Biochemist: What are the two sequences?

The target, a bacterial pyrrolo-quinoline quinone repeat domain-containing protein, or possibly one domain of it: MASTQMPWVAGDAVFVVDVSNRLMALGRNDGEVRWVAELPNAARWSGPVLAGNQVWVVSSAGLLVGVDARGGQISSKVDLDTDVFVTPVVAGGRMYILSDDADLIALN

The starting design, a 75-residue minibinder: SEALKLVRSFRIEVRKALKKSIGAAVKVLKKYAPKFKKMLKKLAGNKKAEREFRRDRRAAKNEMLNLINAAEQNQ

Co-folded model of the target and the binder:
């Protein structure tokens, strides 16, 4: 597993996005793979972050993908129509995405 | 440079605000978005300066967003 992104730790799970367009959930204590979600091909994925029982990642071309944290099913795809090279941030139950054109996108 | 000073002040303000609360840190993100956008417009036509500013801003944002997310995870 090769990843340049910070993992997200929540309870007994760790979520990691890798360079091979995969989002993985691992058991925190045993390191066992719980599930793997295959993401659309992209030059870069940023994230993951956990919000609303979903794990969110965003591609460099601005494709925002939500994956069910429990089962690993892709449940949301939103095209933000802008480049994104930084991780989403979660605060107060909201997710914010900062685009490369310096827009702040708030998702509720 | 002015662009570098803006990125540096962003780092300082996020760290300072995060000592108070996650919400205060988010307010800094909101405060700096228009400042970064204004700087991008100022650098338009100077591709080297714009590219360097985008690079430096991405690095600073990733560092600060990782700090905010780490604080959120520990709540």
């Amino acid at each position: 597993m090769a990843s340049t992104q910070m993992p997200w730790v929540a309870g007994d799970a760790v979520f990691v996005v890798d360079v091979s367009n995969r989002l993985m959930a691992l058991g925190r204590n045993d390191g066992e793979v719980r599930w793997v979600a295959e993401l659309p091909n992209a030059a870069r994925w940023s994230g993951p972050v956990l919000a609303g029982n979903q794990v969110w990642v965003v591609s460099s071309a601005g494709l925002l993908v939500g994956v069910d944290a429990r089962g690993g099913q892709i449940s949301s795809k939103v095209d933000l129509d802008t480049d994104v090279f930084v991780t989403p941030v979660v605060a107060g139950g909201r997710m914010y995405i900062l685009s490369d054109d310096a827009d702040l996108i708030a998702l509720n | 440079s002015e662009a570098l000073k803006l990125v540096r002040s962003f780092r300082i303000e996020v760290r300072k605000a995060l000592k108070k609360s996650i919400g205060a840190a988010v307010k800094v993100l909101k405060k700096y978005a228009p400042k970064f956008k204004k700087m991008l417009k100022k650098l338009a036509g100077n591709k080297k300066a714009e590219r360097e500013f985008r690079r430096d801003r991405r690095a600073a944002k990733n560092e600060m967003l990782n700090l905010i997310n780490a604080a959120e995870q520990n709540q």

And where do they meet?

Structural biologist: The binder lays its second and third helices across a patch of strands and loops. The target's strands supply largely hydrophobic residues, including W8, V89, A91, Y96, L98 and L104. Its loops contribute M6, the stretch from F85 to P88, and the acidic pair D100 and D101, with D103 nearby. All structures and binding changes here come from computational prediction, not from lab measurement.

Biochemist: Each mutant is compared with the parent sequence, meaning the best design so far. What does N62Q, in the binder's third helix, do?

Structural biologist: It brings a large predicted loss. N62 hydrogen-bonds to the backbone of the target's F85 and T87 and rests against V86. Glutamine carries the same amide one carbon farther out, which may be too long for that spot. The mutant cannot be placed reliably on the target, so its contacts are unknown.

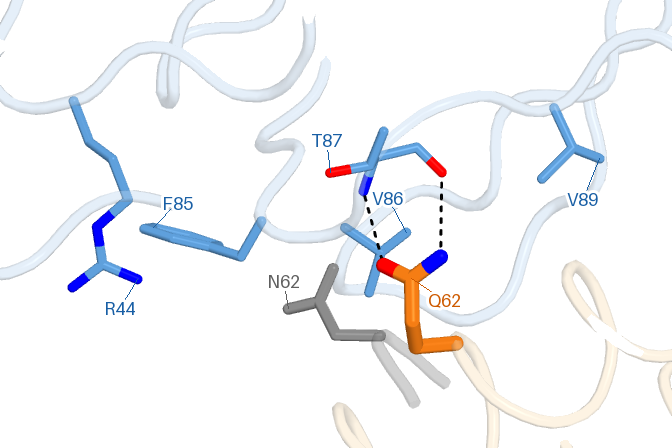
N62Q near the target's F85, V86 and T87, with the old side chain gray, the new one orange and target residues blue. Throughout, dashed lines are the polar contacts of just the one model drawn; the text counts only contacts that most of the models share.

Biochemist: What about its neighbor, with K61I?

Structural biologist: That is a predicted gain, and the mutant becomes the parent sequence. Both side chains lie against the target's V86 and L98, but isoleucine probably suits these nonpolar partners better because it brings no charge. The binder's L29 and K30 now reach the target's L104, and M64 reaches V89. N62 loses its contacts, so its hydrogen bonds alone may not explain the previous result.

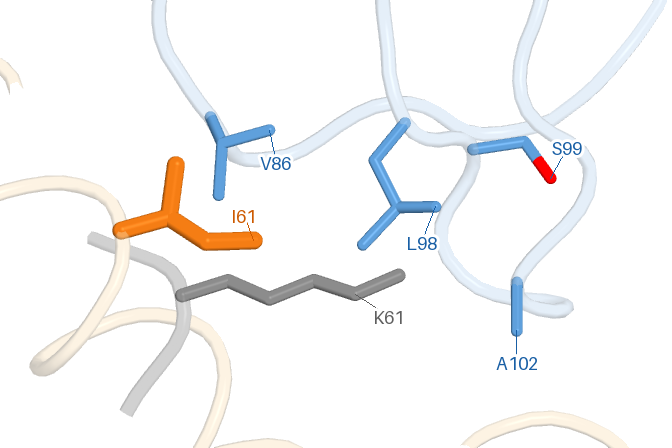
K61I beside the target's V86 and L98.

Biochemist: How does R57G fare, one turn back along that helix?

Structural biologist: The predicted loss is large. R57 forms a salt bridge with the target's D100 and a hydrogen bond to its backbone, while glycine only grazes F85. The binder's R54 and I61 shift toward F85, losing the target's D101 and L98 respectively. Removing a long side chain probably leaves a gap, and glycine may also loosen the helix.

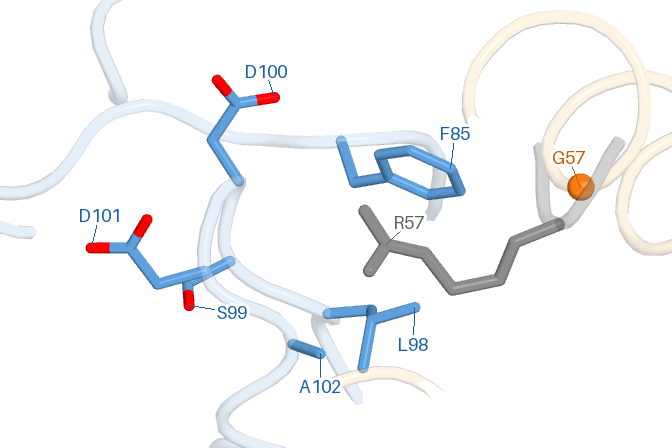
R57G with the target's F85 and residues L98 to A102.

Biochemist: And R58Y?

Structural biologist: It gives a predicted loss. R58 lies along the target's F85 and V86 and pairs its charge with D100. Tyrosine keeps the nonpolar contacts but offers D100 only a neutral hydrogen bond, apparently a poorer match for the carboxylate.

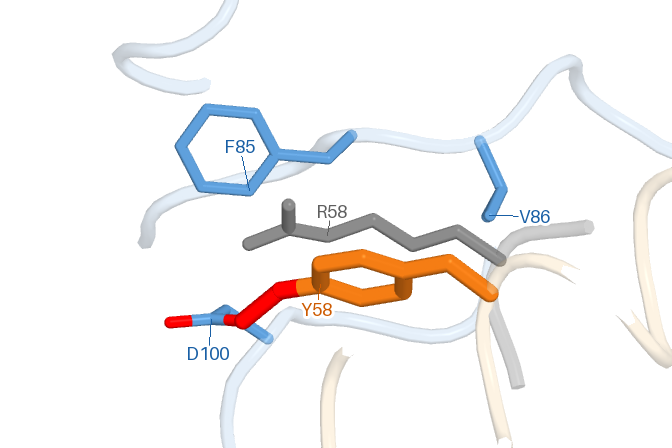
R58Y with the target's F85, V86 and D100.

Biochemist: What does V26I do in the second helix?

Structural biologist: Predicted binding is essentially unchanged, so the parent sequence stays. Valine touches the target's Y96, and isoleucine extends to V89 and A91 as well. Meanwhile the binder's M64 loses V89, so the extra carbon may just trade one contact for another.

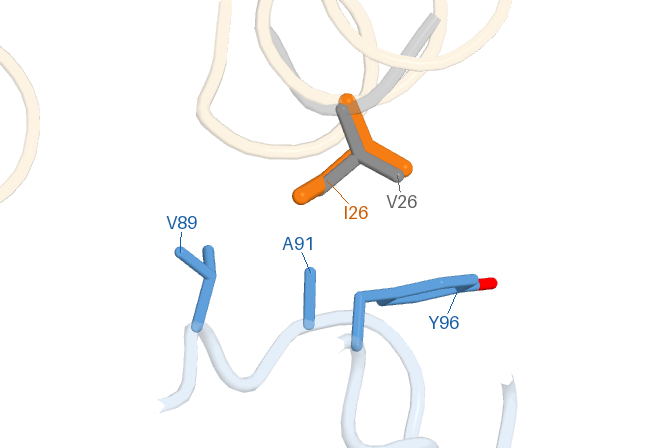
V26I among the target's V89, A91 and Y96.

Biochemist: What happens with N69G, late in the third helix?

Structural biologist: A large predicted loss follows. N69 sits against the target's W8, and with glycine there is no dependable model of the complex. That contact hardly accounts for so big an effect, though glycine's flexibility might also unsettle this end of the helix.

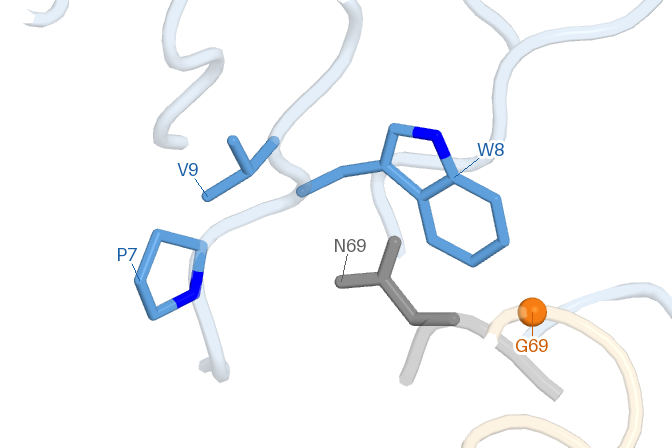
N69G beside the target's P7, W8 and V9.

Biochemist: What about K37I, in the second helix?

Structural biologist: This mutant shows a predicted loss. K37 hydrogen-bonds to the backbone of the target's D101 and forms a salt bridge with D103. Isoleucine can do neither and simply touches A102. The binder's N62 regains its contacts, but R58, M64 and Q73 each give some up. The acidic edge seems to prefer lysine's amino group to a hydrocarbon.

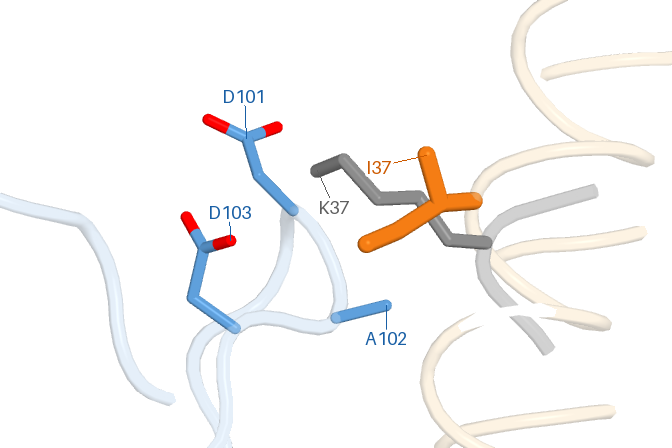
K37I facing the target's D101, A102 and D103.

Biochemist: And L65N, in the third helix?

Structural biologist: It yields a predicted gain and is carried forward with K61I in the new parent sequence. Leucine touches the target's W8, T87 and V89. Asparagine gives up W8, keeps the others and hydrogen-bonds to the backbone of T87 and P88. The binder's N62 also recovers its bond to T87, while A33 reaches the target's L104 and R57 reaches L98. The likely lesson is that a hydrophobic-looking surface can expose backbone groups that a short amide satisfies and leucine cannot.

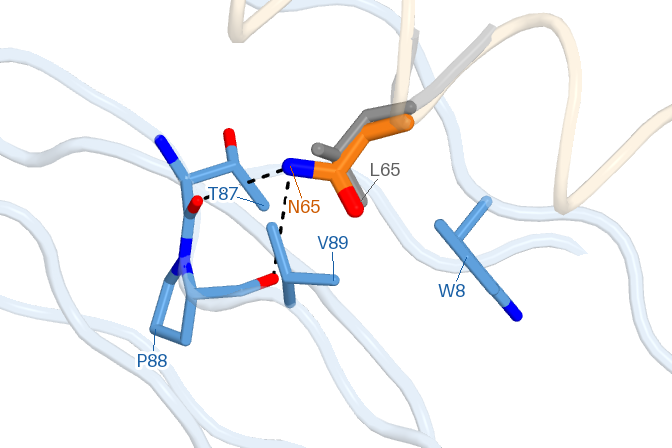
L65N with the target's W8, T87, P88 and V89.

Biochemist: What does reversing a charge with K30E do?

Structural biologist: It makes no real difference to predicted binding. K30, in the second helix, leans on the target's Y96 and L104, and glutamate retains only L104. Neither forms a salt bridge with the target, which may be why the sign of the charge matters little.

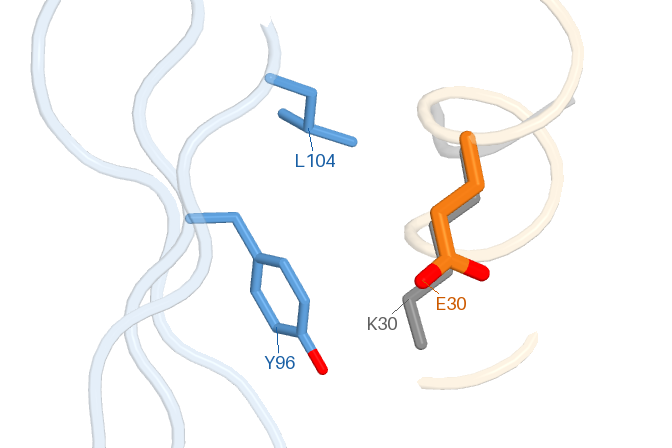
K30E near the target's Y96 and L104.

Biochemist: Back at position 26, how does V26S compare?

Structural biologist: There the result is a predicted loss. Serine still touches the target's Y96 and adds A91, and the binder's L29 also reaches Y96, so lost contacts are not the explanation. Since isoleucine is tolerated, I infer that this nonpolar patch prefers a hydrophobic side chain to a small hydroxyl.

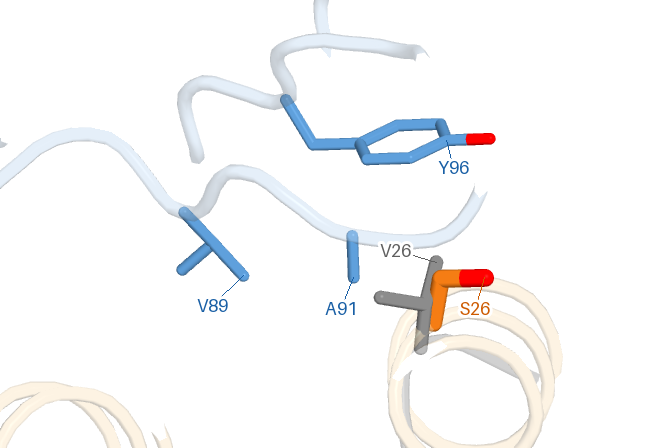
V26S with the target's V89, A91 and Y96.

Biochemist: What about Q73D, near the binder's C-terminus?

Structural biologist: The prediction stays about level. Q73 touches the target's V9 and hydrogen-bonds to its backbone and to R28. Aspartate stays against V9, drops the backbone bond and makes a salt bridge with R28. Those changes may cancel out.

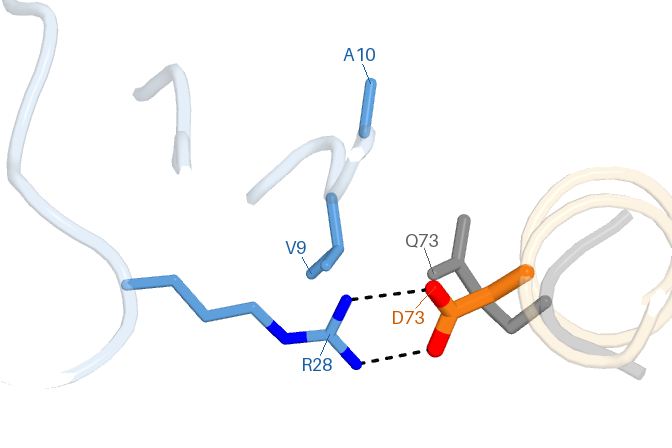
Q73D beside the target's V9, A10 and R28.

Biochemist: What does R58Y do now that the parent sequence has N65?

Structural biologist: It is again a predicted loss. Tyrosine keeps arginine's contacts with the target's F85 and V86, but here it makes no bond to D100 at all. The binder's N62 also lets go of the T87 backbone. The missing salt bridge is common to both backgrounds.

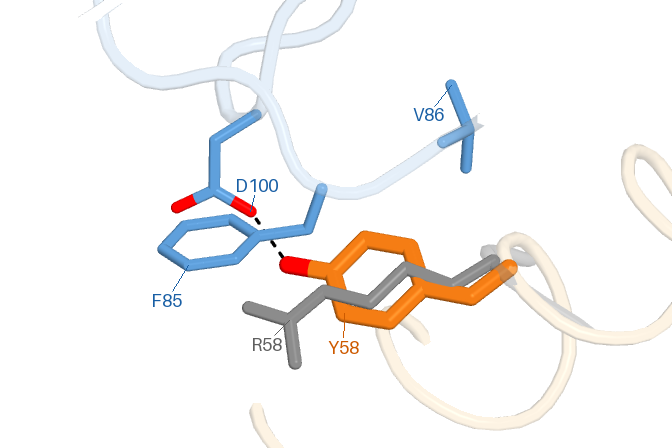
R58Y near the target's F85, V86 and D100.

Biochemist: And an aliphatic substitution there, R58L?

Structural biologist: That causes a large predicted loss. Leucine holds only the target's V86, giving up both F85 and D100. The binder's I61 also loses L98, and N62 loses T87. Leucine seems to lack both the charge for the aspartate and the reach for the aromatic ring.

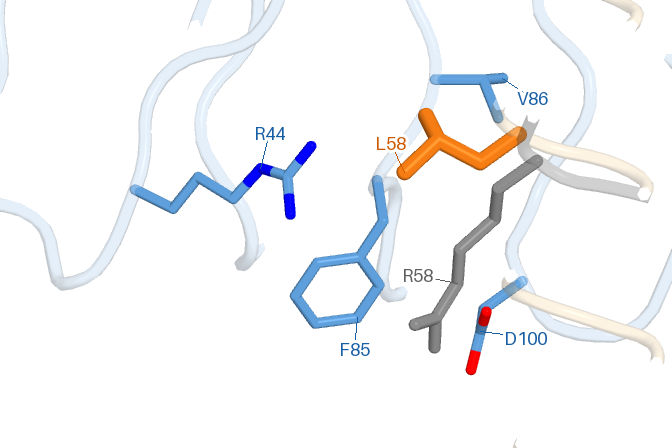
R58L with the target's R44, F85, V86 and D100.

Biochemist: How does R57M fare next door?

Structural biologist: Predicted binding holds roughly steady. Methionine gives up arginine's salt bridge and backbone hydrogen bond to the target's D100, yet still lies against both L98 and D100. The binder's K37 loses its touch on A102. Set beside glycine, this suggests that position 57 needs a long side chain that suits a helix more than it needs a charge.

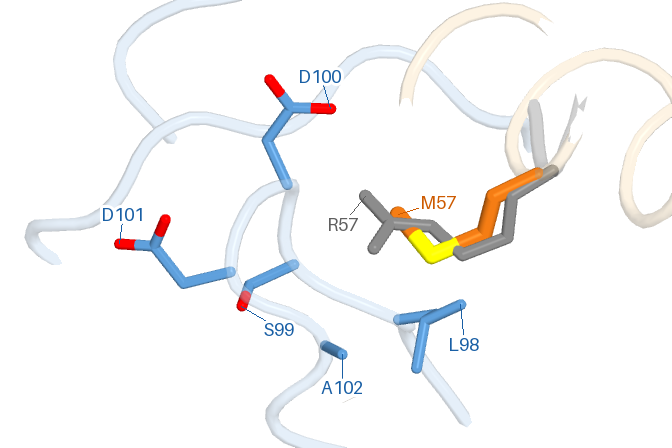
R57M alongside the target's L98, D100 and neighboring residues.

Biochemist: What does N66I do, farther along the third helix?

Structural biologist: There is no clear predicted gain or loss. Asparagine and isoleucine both touch only the target's M6, and making that contact more hydrophobic seems to add nothing.

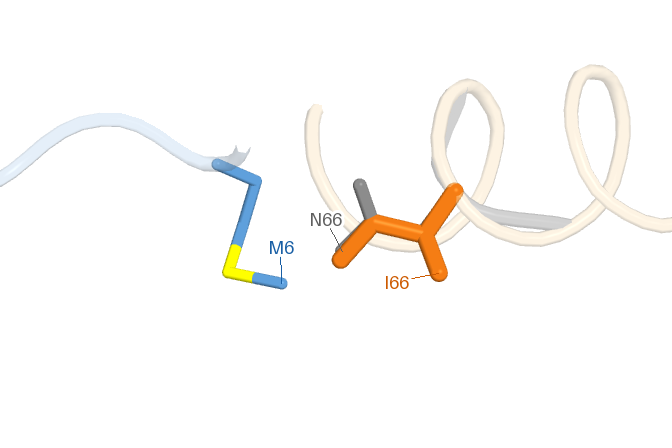
N66I next to the target's M6.

Biochemist: And something much bigger, N66W?

Structural biologist: That is also neutral in the prediction. Tryptophan finds no partner beyond the same M6. Tolerance of such different shapes suggests an open position at the rim of the interface.

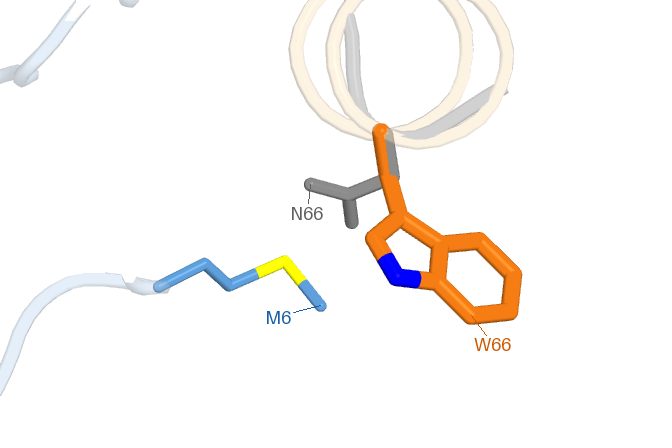
N66W next to the target's M6.

Biochemist: What about R58Q?

Structural biologist: It comes out as a predicted loss. Glutamine preserves the contacts with the target's F85 and V86 but has no salt bridge to D100, and the binder's A33 slips off L104. Every substitution tried at position 58 removes the positive charge and falls behind, which points to that charge as important.

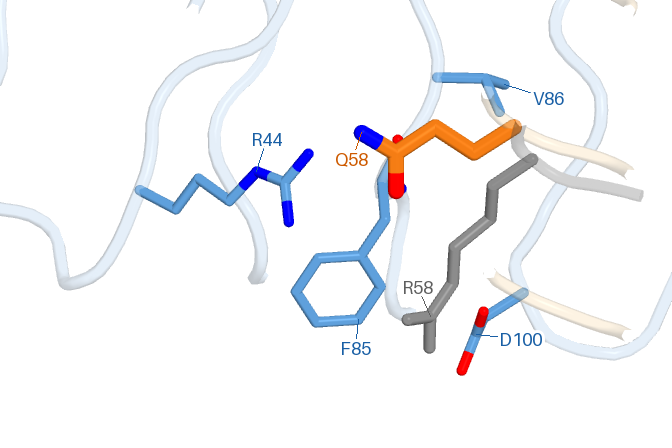
R58Q with the target's R44, F85, V86 and D100.

Biochemist: What does I22Y do, early in the second helix?

Structural biologist: It produces a large predicted loss. I22 nestles against the target's A91, whereas tyrosine only brushes it. The ring may be too bulky to seat there, although this small change in contact does not fully explain the size of the effect.

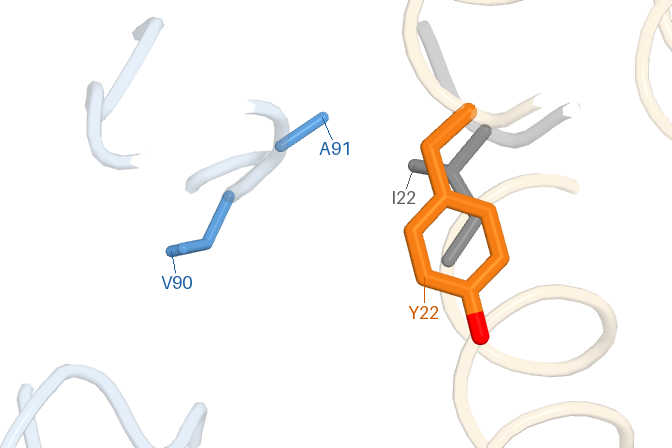
I22Y beside the target's V90 and A91.

Biochemist: And K20E, in the first helix?

Structural biologist: The prediction is effectively the same. Neither lysine nor glutamate makes a persistent contact with the target, so the charge probably has little to act on.

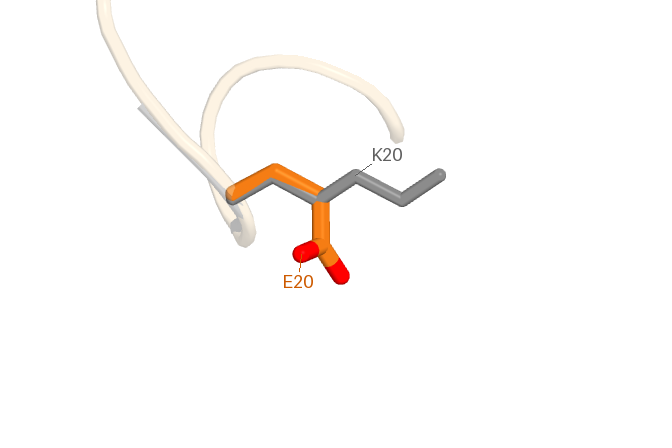
K20E, with no target residue close enough to be drawn.

Biochemist: Which design comes out best overall?

Structural biologist: The one carrying K61I and L65N, which has a confidently modelled interface and a large predicted gain over the starting design.

Its sequence is: SEALKLVRSFRIEVRKALKKSIGAAVKVLKKYAPKFKKMLKKLAGNKKAEREFRRDRRAAINEMNNLINAAEQNQ

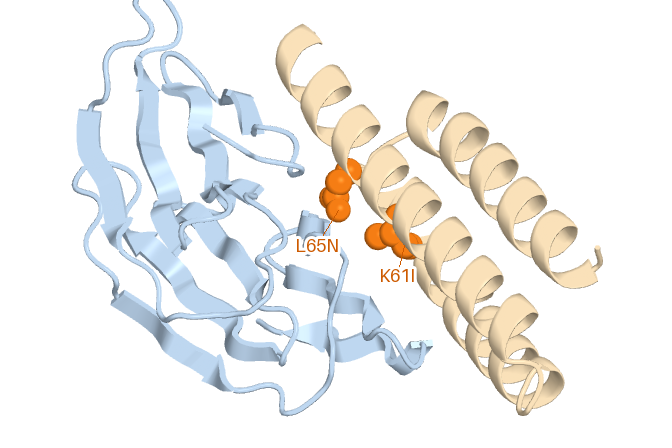
The whole final complex, with the target pale blue, the binder pale orange and the side chains that differ from the start as orange spheres.

Biochemist: So what does this target want from a binder?

Structural biologist: The predictions favor nonpolar side chains against its hydrophobic residues: isoleucine at binder position 61 against the target's V86 and L98, isoleucine at 22 against A91, and valine or isoleucine at 26 against Y96. Where the target's backbone is exposed, around T87 and P88, they favor short amides, namely asparagine at 62 and 65. They also favor keeping the binder's N69 against the target's W8.

At the acidic edge, they favor arginine at 58 for the target's D100 and lysine at 37 for D101 and D103. Position 57 accepts arginine or methionine, and positions 20, 30, 66 and 73 tolerate the substitutions tried.

The changes to avoid, going by the predictions, are glycine at 57 or 69, a longer amide at 62, tyrosine at 22, serine at 26, and uncharged replacements at 37 or 58.